# Nanobody design against a Bacteroidota RNA-binding protein

Target sequence: MKSKIRKFEPQSVSKVLDEIIQSKALNNGITNARINELWFKLMGNNIFNYTEKISLKGKTLFVSLNNAALREELNYGKERIKKMINDQLGKETIGKVVLC

Starting nanobody, numbered sequentially along the chain: QVQLVESGGGLVQAGGSLRLACIASGRTSSINGVAWFRQAPGKEREFVAAINFVLEVTYYGESVKGRFTISRDNAKNTVYLQMNRLKPEDTAVYFCAASTRKVGLLRNQNIYEFWGQGTQVTVSS

Folding the sequences together gives this model.
Amino acid sequence: MKSKIRKFEPQSVSKVLDEIIQSKALNNGITNARINELWFKLMGNNIFNYTEKISLKGKTLFVSLNNAALREELNYGKERIKKMINDQLGKETIGKVVLC
Amino acid sequence: QVQLVESGGGLVQAGGSLRLACIASGRTSSINGVAWFRQAPGKEREFVAAINFVLEVTYYGESVKGRFTISRDNAKNTVYLQMNRLKPEDTAVYFCAASTRKVGLLRNQNIYEFWGQGTQVTVSS
Repeated sequence: MKSKIRKFEPQSVSKVLDEIIQSKALNNGITNARINELWFKLMGNNIFNYTEKISLKGKTLFVSLNNAALREELNYGKERIKKMINDQLGKETIGKVVLC
Repeated sequence: QVQLVESGGGLVQAGGSLRLACIASGRTSSINGVAWFRQAPGKEREFVAAINFVLEVTYYGESVKGRFTISRDNAKNTVYLQMNRLKPEDTAVYFCAASTRKVGLLRNQNIYEFWGQGTQVTVSS
């Protein structure tokens, strides 16, 4: 009897929120914040001054860079970038990387 | 703290091949990329090739693309430059250089903190 009441208490709401966040994290700000952290962790802090914006839309990661030569250089490695980020996330979160 | 020694230079006929080696010693675990540069007498230093260990990609100067191959033997802390179909204009002192940056502008010599002393490559016509 009390077990059903506890399904509507903070534990039940927290579990539902975790599932919603996890299922929608691919398309919302929590995933973007984690990917932003991973970008600089994996690529190095020196890239910070060249990175204008990072956003995940669907499974496509968009990274805006303010240096054309760096953008060209990283384009050669975008499959490795995708793998490095997905490995840290533990699943195939990123399907495509676009350097713009 | 990191020392680079080039080897494999010498005299070769046009159309021939050489393989250069860049052997690193010291605190090599901090190295994330290696490049080859070359300098002919009276000319500015020129980017030849680079390998980025983090992104696992290689880059080549336009004058050597398709003829030169850069590669890494991680077990030996060695980066190779295989030079095929050599031309007299490839004659230069070849330098290897290393950087601790994970990514960066690998064609830019200013990102490289460590440099070898160079090895002479002479291509006779």

All structures and binding effects described here are computed predictions, and none has been confirmed by experiment.

## K102R/L105N

Predicted binding after K102R/L105N is worse than that of the parent, the best design so far, so the starting sequence stays. Both changes lie in the binder's CDR3. Arg102 rests on target Met43 as lysine did, but its hydrogen bond moves from the backbone of target Lys41 to that of Leu42. Asn105 gives up leucine's packing against target Ala69 and Leu70. New backbone hydrogen bonds from binder Gly104 and Asn105 to target Glu73 apparently do not compensate.

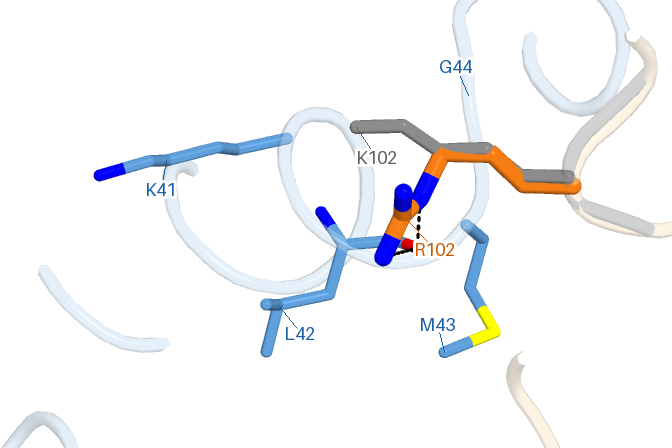
K102R beside target Lys41, Leu42, Met43 and Gly44, with the old side chain in gray, the new one in orange and target residues in blue. Throughout, dashed lines are the polar contacts of just the one model drawn; a bond that most other predictions lack is treated as absent in the text.

## K102R/L105V

Taken as a pair, K102R/L105V appears to favor binding in the prediction, and this candidate becomes the parent. Binder Arg102 again bonds to the backbone of target Leu42 and now packs against both Leu42 and Met43. Binder Val105 preserves the contact with target Ala69 and Leu70, while the hydrogen bond from binder Tyr59 shifts from the target's Glu73 backbone to Glu72. This candidate differs from the previous one only at position 105, suggesting that this nonpolar patch prefers a hydrophobic side chain to an amide.

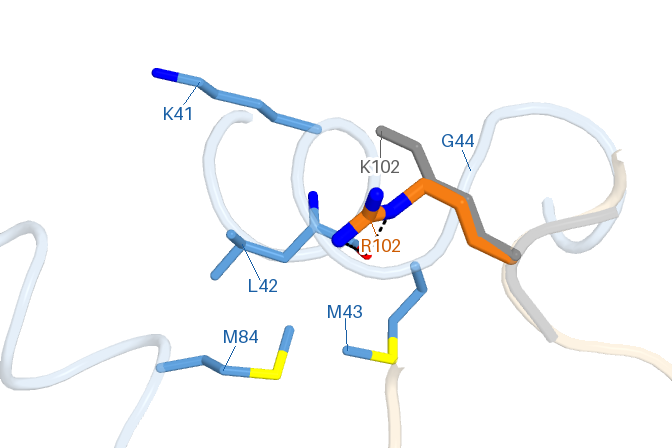
K102R with target Lys41, Leu42, Met43, Gly44 and Met84.

## G104M/L106F

Following G104M/L106F, the binder is expected to bind much less tightly, and the parent is kept. In CDR3, Met104 only grazes target Leu70 and Glu73, much as glycine did. Phe106 retains the backbone hydrogen bond to target Glu73 but loses leucine's packing there. Binder Tyr59 also releases target Glu72, and binder Arg101 leaves target Asn46. The added bulk may unsettle the loop.

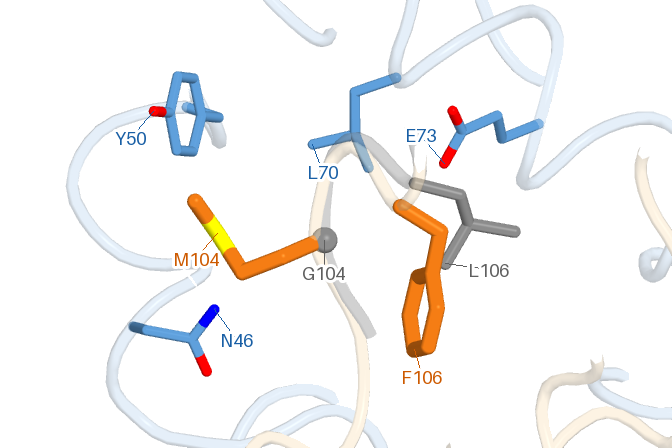
G104M/L106F near target Asn46, Tyr50, Leu70 and Glu73.

## R102D/V105L

The predicted consequence of R102D/V105L is greatly weakened binding, so neither change is kept. Binder Asp102, short and acidic, abandons target Leu42 and Met43 and bonds to Asn46 instead. That target residue loses its contacts with binder Arg101 and the Val103 backbone. Binder Leu105 still finds hydrophobic partners in target Tyr50 and Leu70, which makes aspartate the likelier cause.

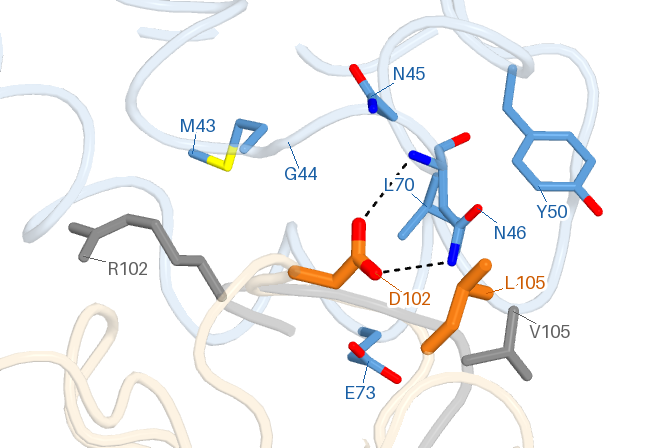
R102D/V105L with target Met43, Asn46, Tyr50, Leu70 and Glu73.

## R101T/L106M

Modelled binding after R101T/L106M is worse than the parent's, and the candidate is dropped. In CDR3, Thr101 hardly reaches target Asn46, against which arginine packed. Met106 reproduces leucine's packing and backbone hydrogen bond at target Glu73. Farther away, binder Tyr59 loses its contact with target Tyr76. Lost packing at Asn46 or Tyr76 could explain the decline.

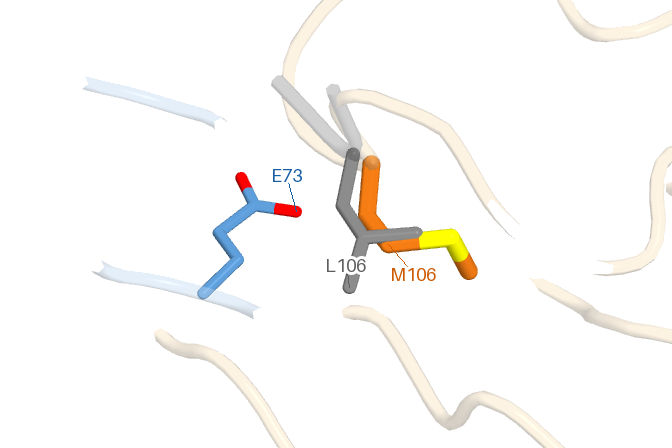
L106M next to target Glu73.

## V54F/V105L

Together, V54F/V105L appears to disfavor binding in the model, leaving the parent in place. In CDR2, Phe54 extends valine's contact with target Met84 to Leu42 and Met43, but the backbone hydrogen bond to target Arg80 disappears. Its binder neighbor Leu55 comes off target Met43. Binder Leu105 gains a backbone bond to target Glu73 while losing the packing on Ala69 and Leu70. The ring's extra reach seems not to repay these losses.

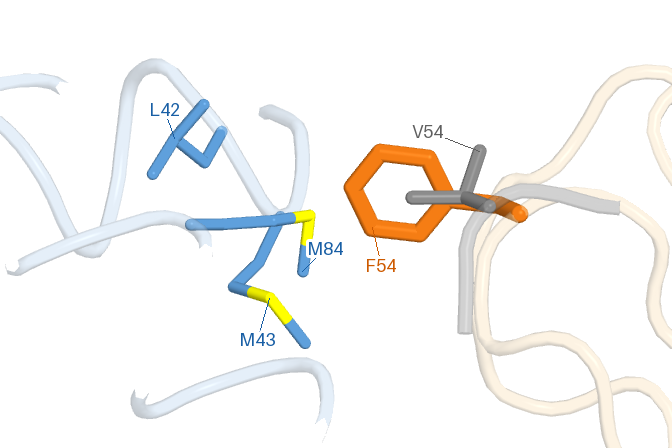
V54F against target Leu42, Met43 and Met84.

## R102S/R107Y

With R102S/R107Y, the binder is predicted to hold the target far less tightly, and the parent stays. In the parent's CDR3, Arg102 grips target Leu42 and Met43, whereas Arg107 merely brushes target Ala69, Glu72 and Glu73. No reliable complex emerges for the candidate, so its contacts are unknown. Serine is plausibly too short to replace Arg102, though the tyrosine may also contribute.

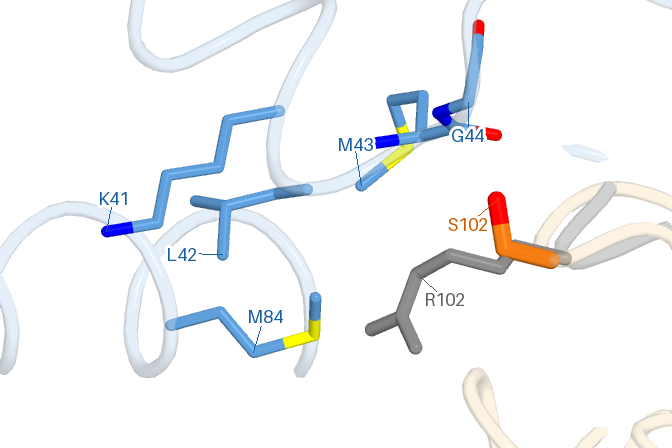
R102S overlaid on the parent's pose, with target Lys41, Leu42, Met43 and Met84.

## L55Y/Y59M

The computed result of L55Y/Y59M is severely weakened binding, and both changes are discarded. In the parent's CDR2, Leu55 sits against target Met43 and Ile81, while Tyr59 bonds to target Glu72 and lies along Glu73 and Tyr76. The model cannot place this candidate with confidence. Tyrosine may fit leucine's hydrophobic site poorly, and methionine offers neither the ring nor the hydroxyl of Tyr59.

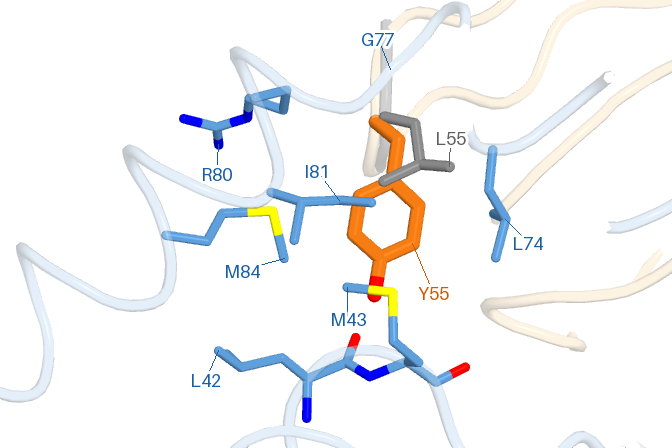
L55Y superimposed on the parent's pose, among target Met43, Leu74, Gly77, Arg80 and Ile81.

## Y59R/R102M

Predicted binding after Y59R/R102M is far worse than that of the parent, which is retained. Binder Arg59 trades tyrosine's bond to target Glu72 for a salt bridge with Glu73 and still touches Tyr76. Binder Met102 packs against target Met43 and Gly44, but its nonpolar side chain makes no hydrogen bond to the Leu42 backbone. Binder Arg101 and Val103 also lose contacts with target Asn46. The salt bridge is evidently not enough to rescue the pair.

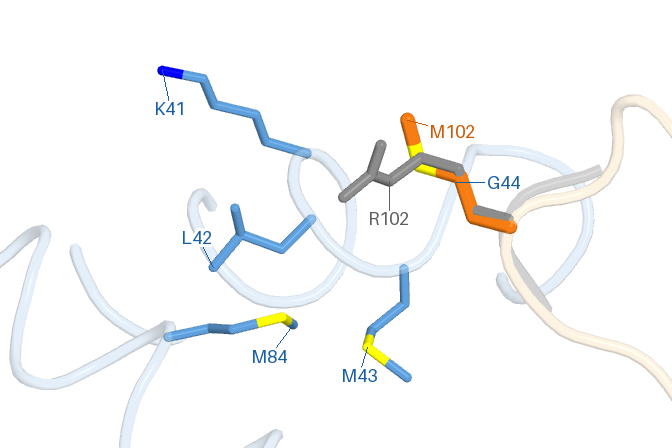
R102M with target Lys41, Leu42, Met43, Gly44 and Met84.

## R101I/V105F

In combination, R101I/V105F appears to favor binding in the model, and both changes pass into the new parent. Binder Ile101 maintains arginine's packing against target Asn46. Where valine touched target Ala69 and Leu70, binder Phe105 spans Tyr50, Asn67 and Leu70 and adds a backbone hydrogen bond to Glu73. The gain comes even though binder Tyr59 loses its bond to target Glu72 and binder Val103 leaves target Ile47. The ring's wider coverage is a plausible reason, but its effect cannot be separated from that of Ile101.

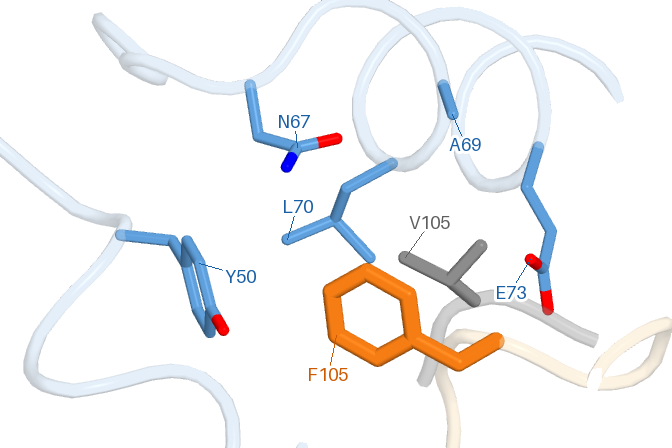
V105F among target Tyr50, Asn67, Ala69, Leu70 and Glu73.

## V54F/L55D

Following V54F/L55D, the binder is expected to bind far more weakly, so the parent stands. In the parent, Val54 contacts target Arg80 and Met84, and Leu55 nestles against target Met43, Gly77 and Ile81. The candidate yields no trustworthy binding geometry. Burying a carboxylate among these nonpolar residues would probably be costly, and Phe54 has already featured in a weaker candidate.

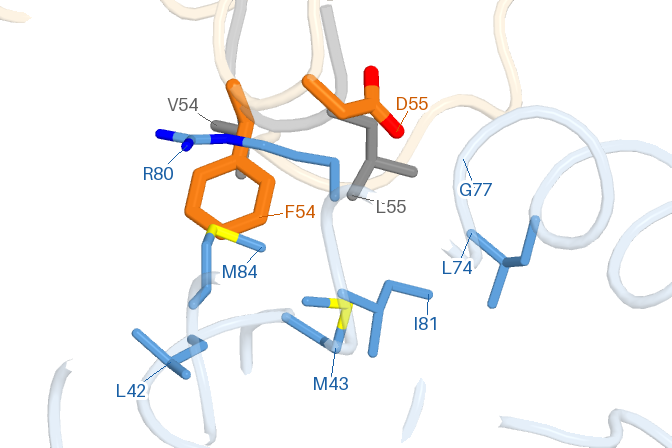
V54F/L55D placed on the parent's pose, near target Met43, Gly77, Arg80, Ile81 and Met84.

## V103F/F105H

The modelled consequence of V103F/F105H is much weaker binding, and the candidate is set aside. Binder Phe103 touches more of the target than valine did, including Ile47, Tyr50 and Leu70, but loses Leu74 and the backbone hydrogen bond to Asn46. The more polar binder His105 gives up phenylalanine's contacts and packs only against target Ala69. The backbone bonds from binder positions 105 and 106 to target Glu73 vanish too, suggesting that the loop has shifted.

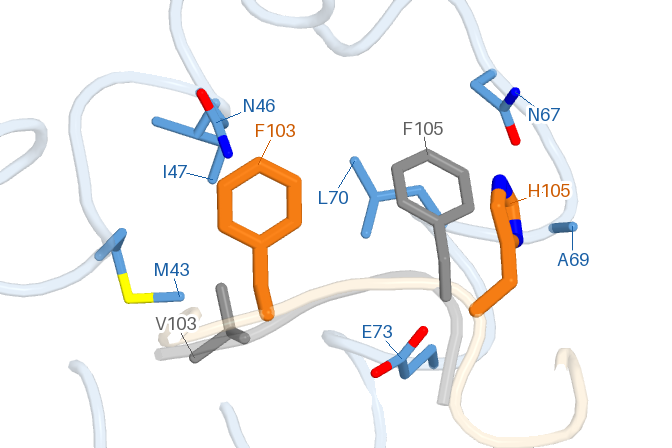
V103F/F105H with target Met43, Asn46, Ile47, Ala69, Leu70 and Glu73.

## G33A/N52S

Computed binding after G33A/N52S is better than the parent's, and this candidate replaces it. Neither binder position, 33 in CDR1 or 52 in CDR2, touches the target steadily before or after. Binder Val103 does regain its packing against target Ile47. Direct contacts at the changed positions do not explain the improvement, which may come from subtle effects on loop shape.

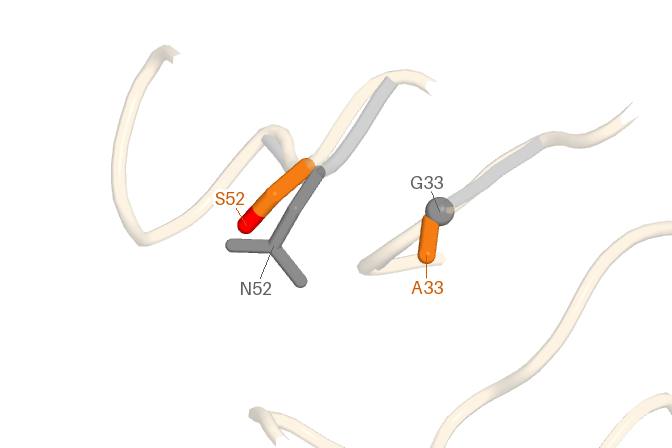
G33A/N52S, with no target residue close enough to be drawn.

## Y59F/R102L

Taken together, Y59F/R102L appears to disfavor binding strongly in the prediction and is not carried forward. Binder Phe59 still packs against target Glu73 and Tyr76 but lacks the hydroxyl to bond to the Glu73 backbone, as the parent's tyrosine does. Binder Leu102 keeps target Met43 and Gly44 while losing both the packing and the hydrogen bond at Leu42. Since much of the packing survives, the missing polar groups are likely to matter.

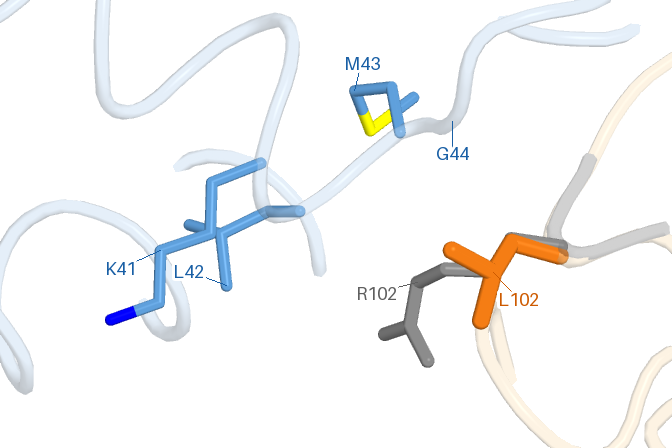
R102L beside target Lys41, Leu42, Met43 and Gly44.

## Y59R/G104D

With Y59R/G104D, the binder is predicted to bind much less tightly, and the parent is unchanged. In the parent, Tyr59 and the Gly104 backbone both hydrogen-bond to target Glu73. The candidate's placement is too uncertain to assign contacts. Aspartate would bring a negative charge close to that glutamate and may strain the loop, while arginine removes the tyrosine ring.

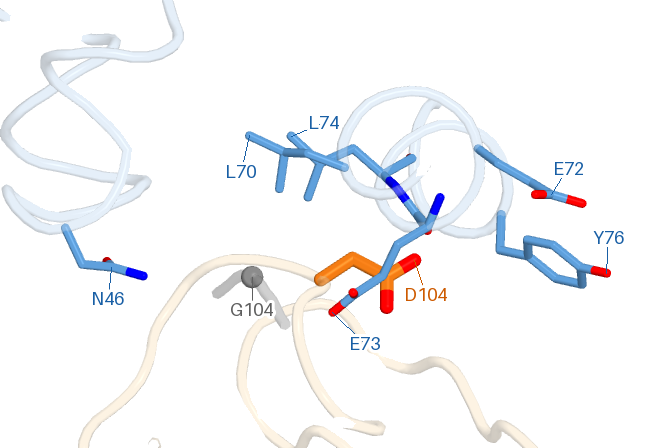
G104D mapped onto the parent's pose, near target Asn46, Leu70, Glu72, Glu73 and Leu74.

## L55G/G104T

The expected consequence of L55G/G104T is sharply weakened binding, so the parent is kept. Glycine removes the binder's Leu55 side chain, which packs against target Leu74, Gly77 and Ile81. Threonine adds a branched side chain where the binder's Gly104 backbone meets target Glu73. With no dependable model of this complex, an emptied hydrophobic site and a crowded loop are both possible causes.

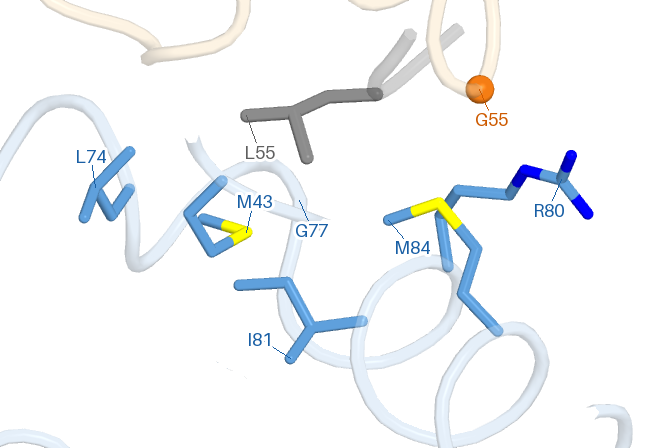
L55G overlaid on the parent's pose, with target Met43, Leu74, Gly77 and Ile81.

## The final design and what the target wants

The best design carries G33A/N52S/R101I/K102R/L105F relative to the start. It is predicted to bind far better than the starting nanobody, with a confidently modelled interface.

Final sequence: QVQLVESGGGLVQAGGSLRLACIASGRTSSINAVAWFRQAPGKEREFVAAISFVLEVTYYGESVKGRFTISRDNAKNTVYLQMNRLKPEDTAVYFCAASTIRVGFLRNQNIYEFWGQGTQVTVSS

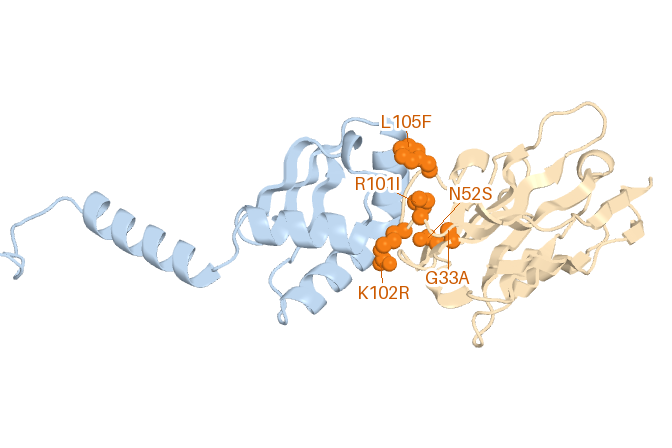
The final complex, with the target in pale blue, the binder in pale orange and side chains that differ from the start as orange spheres.

The predictions favor a binder that covers a largely helical, hydrophobic surface and hydrogen-bonds to its polar groups. Because changes come in pairs, most single-position preferences are inferences.

In CDR2, they favor compact aliphatic residues: Val54 against target Met84, and Leu55 against target Leu74, Gly77 and Ile81. Binder Tyr59 supplies both a ring for target Tyr76 and a hydroxyl for the Glu73 backbone. Binder Glu56, salt-bridged to target Arg80, and binder Val57, on target Tyr76, also contribute contacts but are never varied.

In CDR3, they favor Ile101 against target Asn46, a long hydrogen-bond donor such as Arg102 at the target's Leu42 backbone, and Val103 against target Met43, Ile47 and Leu74. Binder position 105 suits a hydrophobic residue near target Leu70, with phenylalanine also reaching Tyr50. Flanked by Gly104 and Leu106, it forms a stretch of binder backbone that bonds to target Glu73. Behind the interface, the binder's Ala33/Ser52 pair is also favored.

The predictions argue against polar residues at binder position 105, short or nonpolar ones at 102, any side chain at 104, aromatic bulk at 54, 103 or 106, and replacing Leu55 or Tyr59.